# Antibody swaps against an ArsR-family regulator

The target is a helix-turn-helix transcriptional regulator of the ArsR family, from Geotalea: MTVEEQALLIRILGHPVRLRIVTELGDRCVCVKEMWQHLCLPQAVVSQHLKVLKESGIVTARREGTRVCYSLQAELMAELVTVLSPRKVPAPCASDPSGRQ

The starting binder is an antibody Fv with a heavy and a light chain: VH: EVQLQESGPSLVKPSQTLSLTCSVTGDFDDEDDWSWIRKFPGNKLEYMGYIFYDGSGGYHPSLKSRISITRDTSKNQHYLQLSSVTTEDTATYYCANDSLRYWGEGTLVTVSA VL: DIVLTQSPATLSVTPGDSVSLSCRASQSIDVGLHWYQQKSHESPRLLIKYIVLRNSGIPSRFSGSGSGTDFTLSINSVETEDFGMYFCQQGYSPPYTFGGGTKLEIK

Predicted starting complex, target first:
């Protein structure tokens, strides 16, 4: 992933409803009806945010009979956790730090 | 891998109801949205409305009193009805699926006496 | 209703030039900005979703940037097949709306 794509995915996760959906999913596969009931949110609101999460690749959908269930894309989530983890990198020598931008 | 085809009349008289069908074939995901968009002369695009797999959806407010978007999942079709048309409804009509990722070829509908 | 203003209305370039097309929203649309290409006698084609995510099969010379209200589609080294209309679209708040388009034409 590019830095721009990583930043977008972090921004997408930064919405309270989408973060609650991700937390509800955890390492499970959760069907849509259970999700809006558990979150106490209108179906249309949950569906709108699930669409954003699916289209960005953060969640995947699977049909189970007549139901649609969602799970986190584990490899993508692991990559984001790695990006956010503290790291120790030697400072570049003599760079122009132009930090006002 | 997903094909969409609009069908319906190319000429409609004022005050009548415009009815279009979108047939969807191929390897599509039917838990996403199905949408109608139109392009006016002069290259202006209007998002007319959409419907999700669960039957929920929304319409452009300017069309809300005269638009209906419905679906038949057993036939993989969704439908547009626009009542009380005028010459201002002359446009190329597109259906689309998967958040406008897949588009039909479009069908020109002319409203004239 | 969220108005999307695209500029310029027409952009005349020579193949090989690099260009930027602007889309400005009347209010914040979060990440919900998408870009489409439409060539003569063709249906629109999704280029970029959510500001930066290229759709499958879109060449890497197309890239998107921006945030909030100001968005840019960039084409690095325009090819002859790139001429046509470009539209931005917001999918953040109903009613969803399109910009007025930018025509990319050969100089």
């Amino acid at each position: 992933m590019t830095v721009e794509e990583q930043a977008l995915l972090i921004r997408i996760l930064g919405h309270p409803v989408r973060l609650r959906i991700v937390t509800e999913l955890g390492d499970r596969c959760v069907c849509v009806k259970e999700m809006w009931q558990h979150l106490c949110l209108p179906q249309a609101v949950v569906s709108q945010h699930l669409k954003v999460l699916k289209e960005s690749g953060i969640v995947t959908a699977r049909r189970e009979g007549t139901r649609v269930c969602y799970s986190l894309q584990a490899e993508l989530m692991a990559e984001l956790v790695t990006v956010l983890s503290p790291r120790k990198v030697p400072a570049p020598c003599a760079s122009d730090p132009s930090g006002r931008q | 891998e997903v094909q969409l085809q609009e069908s319906g009349p190319s000429l409609v008289k004022p005050s009548q109801t415009l009815s279009l069908t979108c047939s969807v074939t191929g390897d599509f995901d039917d838990e996403d949205d199905w949408s109608w968009i139109r392009k006016f002369p002069g290259n202006k695009l209007e998002y007319m409305g959409y419907i999700f797999y669960d039957g929920s959806g929304g319409y452009h407010p300017s069309l809300k009193s005269r638009i209906s978007i419905t679906r038949d999942t057993s036939k993989n079709q969704h439908y547009l009805q626009l009542s009380s048309v005028t010459t201002e409804d002359t446009a190329t009509y597109y259906c689309a699926n998967d958040s406008l990722r897949y588009w039909g070829e479009g069908t020109l509908v002319t409203v004239s006496a | 209703d969220i108005v999307l203003t695209q500029s310029p209305a027409t952009l005349s370039v020579t193949p090989g030039d690099s260009v930027s097309l602007s889309c400005r929203a009347s209010q914040s649309i979060d990440v919900g900005l998408h870009w489409y290409q439409q060539k003569s006698h063709e249906s629109p084609r999704l280029l970029i979703k959510y500001i930066v995510l290229r759709n499958s099969g879109i060449p890497s010379r197309f890239s998107g940037s921006g945030s909030g209200t100001d968005f840019t589609l960039s084409i690095n080294s325009v090819e002859t097949e790139d001429f046509g209309m470009y539209f931005c679209q917001q999918g953040y708040s109903p009613p969803y709306t399109f910009g007025g388009g930018t025509k990319l034409e050969i100089k």

Numbering runs sequentially along each chain, not by an antibody scheme. Nothing here is measured in a lab: the structures and the effect of every swap are computed predictions.

At the start, the light chain lies against target helices, meeting nonpolar Leu8, Ile12 and Val52 among charged Arg11, Arg18 and Glu55. The heavy chain brings acidic side chains to the target's Lys51, Lys54 and Arg63, and reaches Val68 on a strand. Each candidate is built on, and compared with, the best design so far, called the template.

## Heavy Trp31, light Gln30 and light Trp50

The first candidate has tryptophan in place of heavy Glu31, glutamine in place of light Asp30 and tryptophan in place of light Tyr50. Together they are expected to hurt badly.

In the template, heavy Glu31 rests on target Val68 and light Asp30 forms a salt bridge with target Arg18. Light Tyr50 lies against the target's Leu8, Val52 and Glu55, hydrogen-bonding to the last. The candidate cannot be docked reliably, so added bulk and lost polar contacts are only possible causes. The template stays.

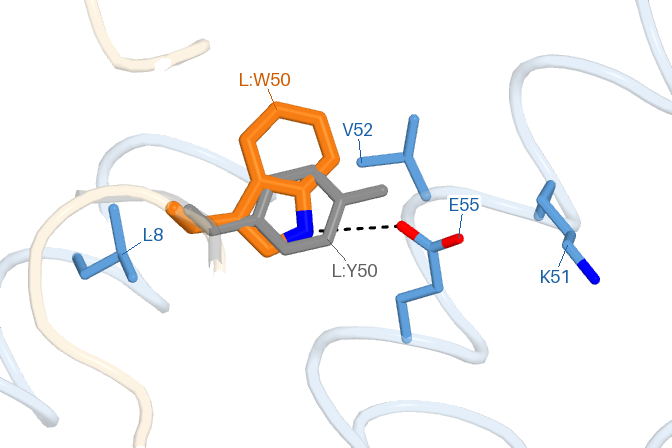
Tryptophan in place of light Tyr50 near target Leu8, Lys51, Val52 and Glu55, with the old side chain gray, the new one orange and the target blue. These views use one predicted model apiece and draw its polar contacts as dashes; a bond that most other predictions lack is treated as absent in the text.

## Light Met53 and Phe92

Methionine in place of light Leu53, with phenylalanine in place of light Tyr92, is expected to make little difference.

Methionine keeps leucine's contacts with target Leu8 and Ser56 but leaves Glu5. Light Tyr92 only grazes target Gln48, whereas phenylalanine hydrogen-bonds to it through the backbone. Heavy Asp30 and Phe52 gain packing on target Arg63 and Ser47, respectively. These shifts bring no net benefit, and neither swap is kept.

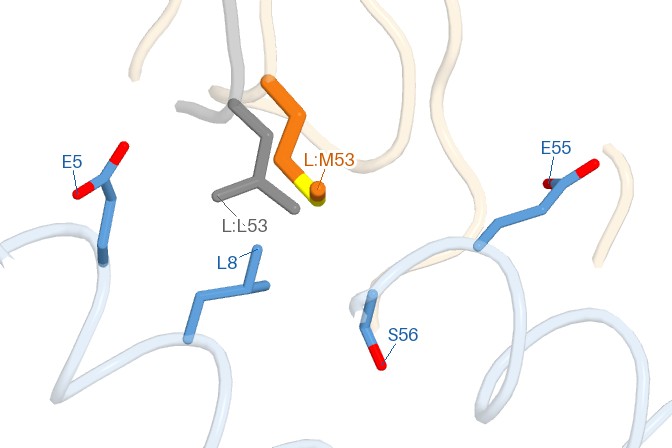
Methionine in place of light Leu53, with target Glu5, Leu8, Glu55 and Ser56.

## Light Tyr32 and Leu52

Tyrosine in place of light Gly32 and leucine in place of light Val52 are expected to help.

Glycine has no lasting contact, while tyrosine hydrogen-bonds to target Arg18 and lies against target Val52. A ring tipped with a hydroxyl plausibly suits this mixed surface. Leucine covers the same target residues as valine, Glu4, Glu5 and Leu8, and light Tyr50 now reaches target Ile12. The credit cannot be divided, and both swaps enter the template.

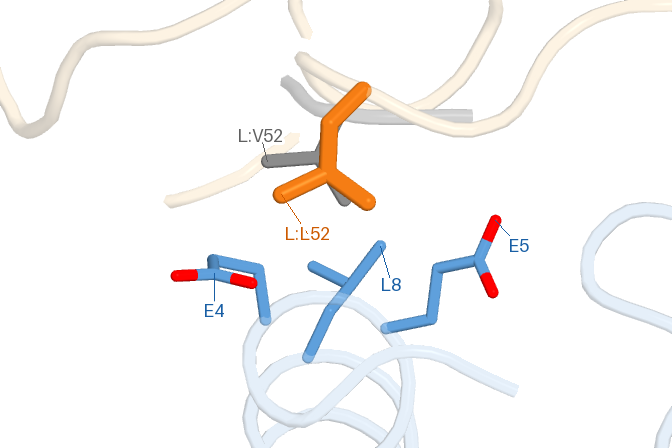
Leucine in place of light Val52, with target Glu4, Glu5 and Leu8.

## Heavy Asn29 and light Tyr31

With asparagine in place of heavy Asp29 and tyrosine in place of light Val31, the expected effect is roughly neutral.

Tyrosine extends valine's packing on target Leu8 and Arg11 to Ile12, and hydrogen-bonds to Arg18. Asparagine, being uncharged, gives up the salt bridge to target Lys54 and merely brushes Ala61. Light Tyr50 also loses target Leu8. Gains and losses may cancel, and the template is unchanged.

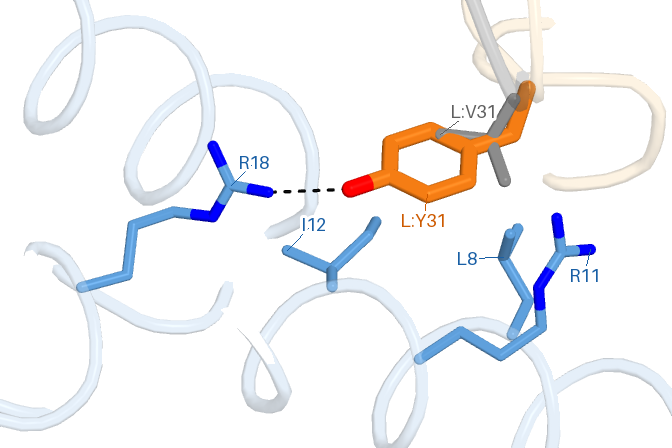
Tyrosine in place of light Val31, with target Leu8, Arg11, Ile12 and Arg18.

## Heavy Asn29, heavy Pro30 and light Tyr31

This candidate again has asparagine in place of heavy Asp29 and tyrosine in place of light Val31, and adds proline in place of heavy Asp30. The set is expected to help.

Heavy Asp30 hardly reaches target Arg63 in the template, but proline sits against both Arg63 and Val68. Heavy Asn29, again without the salt bridge, now rests on target Val68, and both it and heavy Glu31 hydrogen-bond to target Tyr70. Light Tyr31 behaves as before, while light Tyr50 loses target Leu8 and Ile12.

Only proline separates this candidate from the previous one, so it makes the difference in this background. Its ring restricts the backbone and may settle the loop against the target's strands. All three swaps are carried forward.

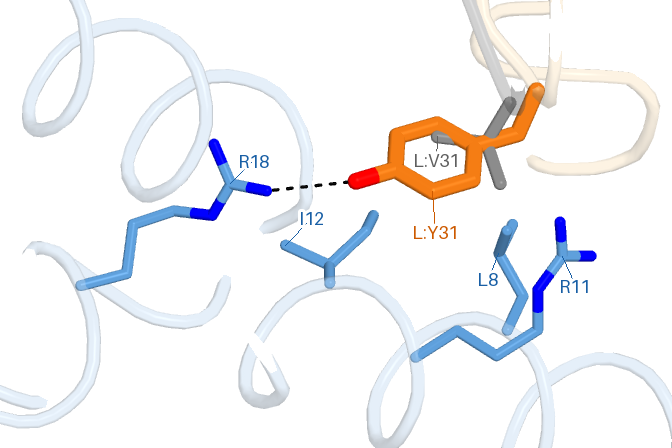
Tyrosine in place of light Val31, shown among target Leu8, Arg11, Ile12 and Arg18.

## Heavy Trp53, light Gln50 and light Ile53

Tryptophan in place of heavy Tyr53, glutamine in place of light Tyr50 and isoleucine in place of light Leu53 are expected to hurt severely.

In the template, heavy Tyr53 hydrogen-bonds to target Gln43 and Ser47, light Tyr50 engages target Val52 and Glu55, and light Leu53 covers target Glu5, Leu8 and Ser56. No dependable complex emerges for the candidate, so the damage cannot be located. The swaps are dropped.

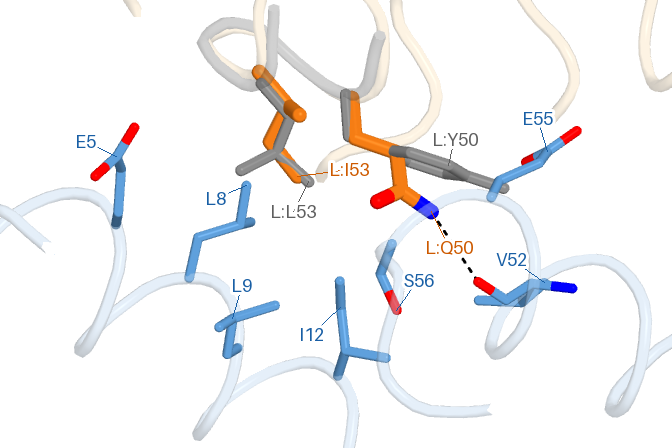
Glutamine in place of light Tyr50 and isoleucine in place of light Leu53, with target Leu8, Val52, Glu55 and neighbors.

## Heavy Ser52 and light Ser91

Serine in place of heavy Phe52, paired with serine in place of light Gly91, is expected to help.

Neither position holds a steady contact before or after. Light Tyr32 regains its hydrogen bond to target Arg18, which had lapsed. Yet heavy Asp32 and Asp98 lose salt bridges to target Lys51, and heavy Tyr53 loses its bond to target Ser47. The contacts do not explain the gain, though altered loop shape might. Both serines join the template.

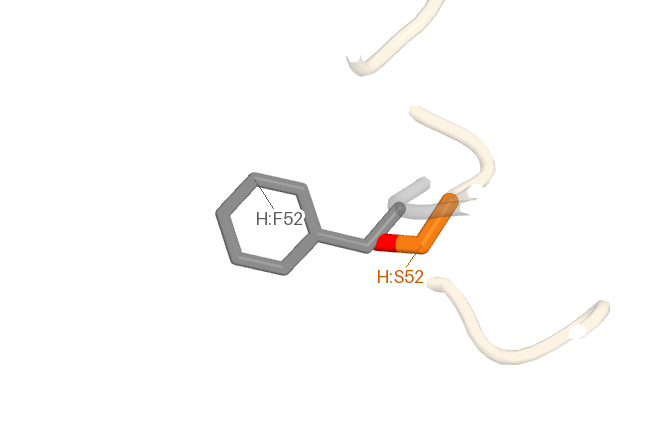
Serine in place of heavy Phe52, with no target residue near enough to draw.

## Heavy Ser29, heavy Arg32 and light Trp31

Here come serine in place of heavy Asn29, arginine in place of heavy Asp32 and tryptophan in place of light Tyr31. They are expected to hurt a great deal.

Heavy Asp32 pairs with target Lys54; arginine, positive like the lysine, finds no stable partner. Serine leaves target Val68. Tryptophan preserves tyrosine's packing but lacks its hydroxyl and its bond to target Arg18. Heavy Pro30 gains some packing, but heavy Phe28, heavy Tyr53 and light Tyr32 lose hydrogen bonds. Charge reversal is a likely contributor, though not isolated. The template stands.

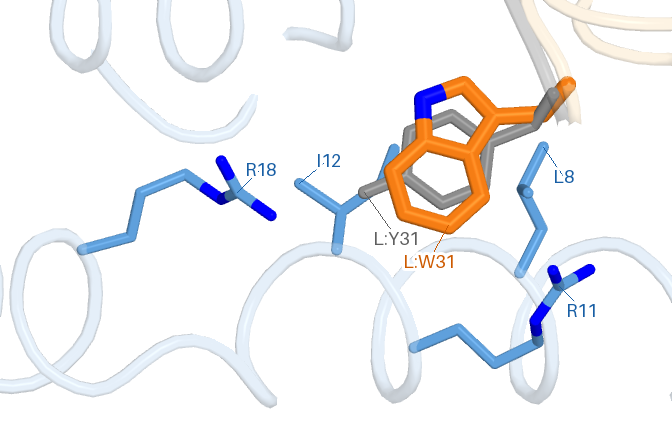
Tryptophan in place of light Tyr31, with target Leu8, Arg11, Ile12 and Arg18.

## Heavy Glu54, light Ile50 and light Arg52

Glutamate in place of heavy Asp54, isoleucine in place of light Tyr50 and arginine in place of light Leu52 are expected to hurt.

The longer glutamate touches target Gln43 without aspartate's hydrogen bond. Isoleucine packs against target Leu8, Ile12, Glu55 and Ser56, but its side chain cannot hydrogen-bond to Glu55. Arginine keeps leucine's contacts without forming a salt bridge to target Glu4 or Glu5. Light Tyr32 and Lys49 also lose hydrogen bonds. Broader packing apparently fails to replace polar contacts, and nothing is kept.

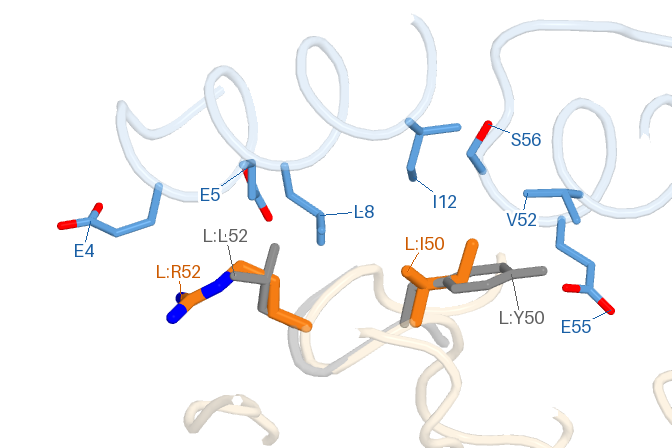
Isoleucine in place of light Tyr50 and arginine in place of light Leu52, with target Glu4, Glu5, Leu8, Glu55 and neighbors.

## Heavy Asp31 and light Leu94

Aspartate in place of heavy Glu31 and leucine in place of light Pro94 are expected to leave binding much as it is.

The shorter acid still rests on target Val68 and hydrogen-bonds to Tyr70, so either length seems to fit. Light position 94 has no regular contact either way. Heavy Tyr53 recovers its bond to target Ser47, without evident benefit. The template is retained.

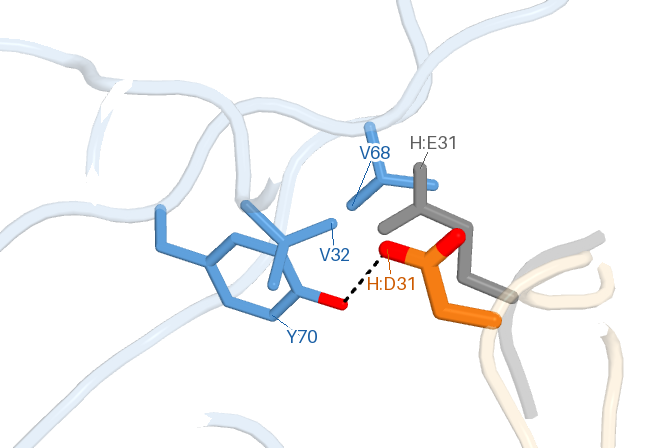
Aspartate in place of heavy Glu31, with target Val32, Val68 and Tyr70.

## Light His31, Thr50 and Ile53

The light chain receives histidine in place of Tyr31, threonine in place of Tyr50 and isoleucine in place of Leu53. This is expected to hurt greatly.

All three original residues lie on the target's helices, with the tyrosines hydrogen-bonding to target Arg18 and Glu55. Shorter replacements may not span those distances, but the modelled placement is too uncertain to tell. The candidate is set aside.

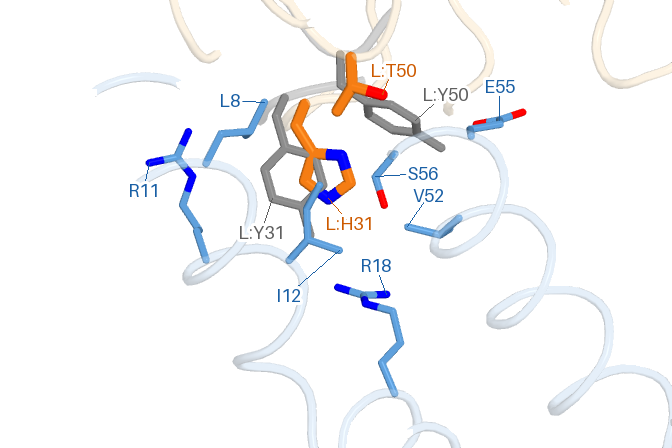
Histidine in place of light Tyr31 and threonine in place of light Tyr50, with target Leu8, Arg18, Val52, Glu55 and neighbors.

## Heavy Ser30, heavy Asn99 and light Glu30

Serine in place of heavy Pro30, asparagine in place of heavy Ser99 and glutamate in place of light Asp30 are expected to hurt.

Serine loses proline's packing on target Arg63 and Val68, and heavy Glu31 lets go of target Tyr70, consistent with proline organizing the loop. Light Asp30 pairs with target Arg11 in the template; glutamate does not, despite its identical charge. Asparagine keeps the bond to target Glu55 and adds packing on Lys51, making it the least obvious cause. None is adopted.

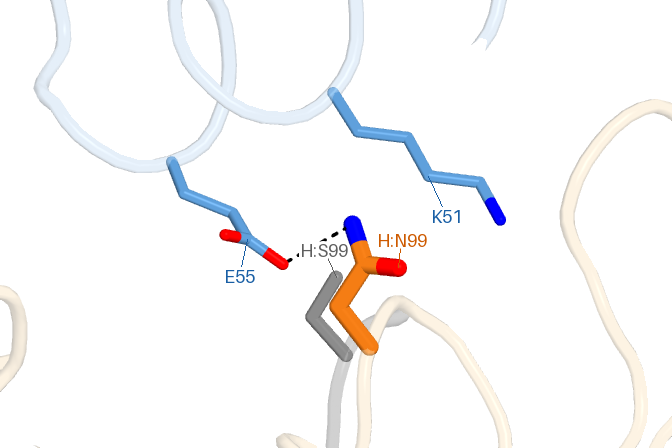
Asparagine in place of heavy Ser99, with target Lys51 and Glu55.

## Heavy Lys29 and light Thr30

A candidate with lysine in place of heavy Asn29 and threonine in place of light Asp30 is expected to hurt binding.

Lysine loses the contact with target Val68, perhaps repelled by nearby target Lys54. Neutral threonine only skims target Arg11, ending the salt bridge. Heavy Glu31, heavy Tyr53 and light Lys49 lose hydrogen bonds too. Both swaps make the binder less negative beside basic target residues, and the template stays.

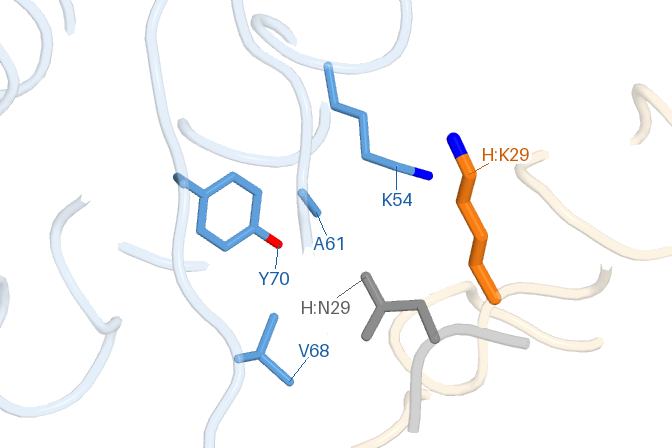
Lysine in place of heavy Asn29, with target Lys54, Ala61, Val68 and Tyr70.

## Heavy Trp26, Ile29 and Ser32

In the heavy chain, tryptophan in place of Gly26, isoleucine in place of Asn29 and serine in place of Asp32 are together expected to hurt.

Glycine just grazes target Arg63, and tryptophan finds no firm contact. Isoleucine, although hydrophobic, leaves target Val68, while serine forfeits the salt bridge to target Lys54. Hydrogen bonds to target Arg63, Tyr70 and Gln43 also disappear, suggesting a displaced loop. These swaps are discarded.

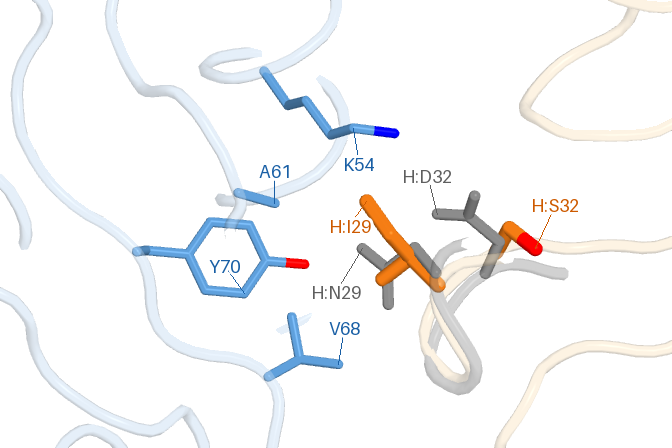
Isoleucine in place of heavy Asn29 and serine in place of heavy Asp32, with target Lys54, Ala61, Val68 and Tyr70.

## Heavy Asn53 and light Met53

Asparagine in place of heavy Tyr53, with methionine in place of light Leu53, is expected to hurt.

Asparagine loses tyrosine's hydrogen bond to target Gln43, probably for lack of reach. Methionine trades target Glu5 for Leu9, keeping Leu8 and Ser56. Since it appeared in a neutral candidate on an earlier template, losing tyrosine is the likelier cause. The template is unchanged.

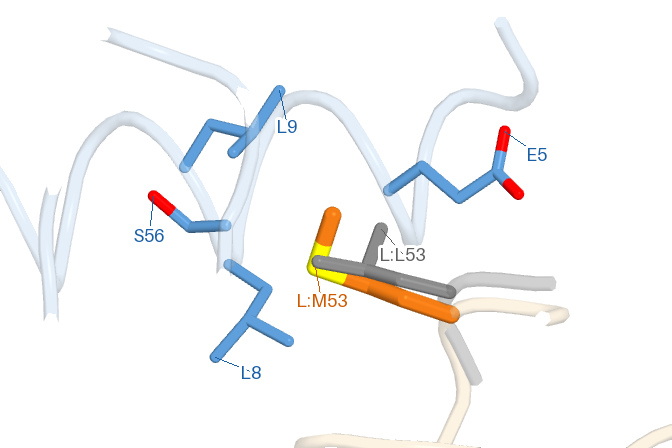
Methionine in place of light Leu53, with target Glu5, Leu8, Leu9 and Ser56.

## The resulting design

The best design overall is the template completed by the two serines: VH: EVQLQESGPSLVKPSQTLSLTCSVTGDFNPEDDWSWIRKFPGNKLEYMGYISYDGSGGYHPSLKSRISITRDTSKNQHYLQLSSVTTEDTATYYCANDSLRYWGEGTLVTVSA VL: DIVLTQSPATLSVTPGDSVSLSCRASQSIDYYLHWYQQKSHESPRLLIKYILLRNSGIPSRFSGSGSGTDFTLSINSVETEDFGMYFCQQSYSPPYTFGGGTKLEIK

It carries heavy Asn29, Pro30 and Ser52, and light Tyr31, Tyr32, Leu52 and Ser91. It is predicted to bind far better than the start, with a confidently modelled interface.

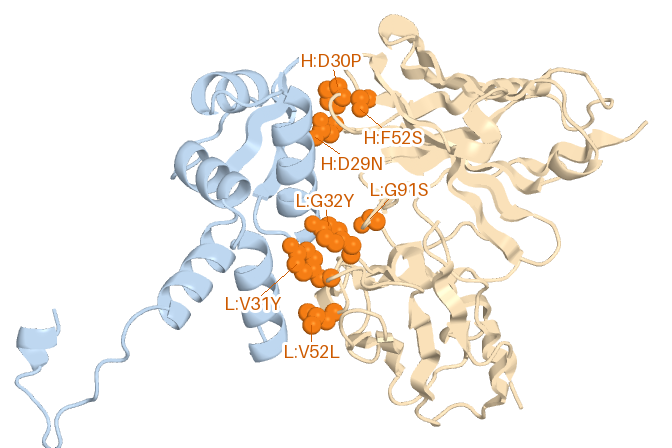
The whole final complex, with the target pale blue, the binder pale orange and side chains that differ from the start as orange spheres.

## What this target wants

On the target's helices, the predictions favor side chains that combine packing with hydrogen bonding: light Tyr31 and Tyr32 at target Arg18, and light Tyr50 at target Glu55. Light Leu52 and Leu53 supply nonpolar cover around target Leu8. On the strands, they favor heavy Pro30 against target Arg63 and Val68, flanked by Asn29 and an acid at heavy position 31 that bonds to target Tyr70.

They also favor keeping aspartates opposite basic residues: heavy Asp32 and Asp98 at target Lys54, heavy Asp33 at target Lys51, and light Asp30 at target Arg11. Heavy Tyr53 and Asp54 hydrogen-bond to target Gln43, while heavy Ser99 and light Lys49 do so to target Glu55.

The predictions argue against positive charge at heavy positions 29 and 32, giving up heavy Pro30, and replacing light Tyr50 or heavy Tyr53. Every candidate that replaces either tyrosine is expected to hurt, although each carries other swaps too, so these warnings remain inferences.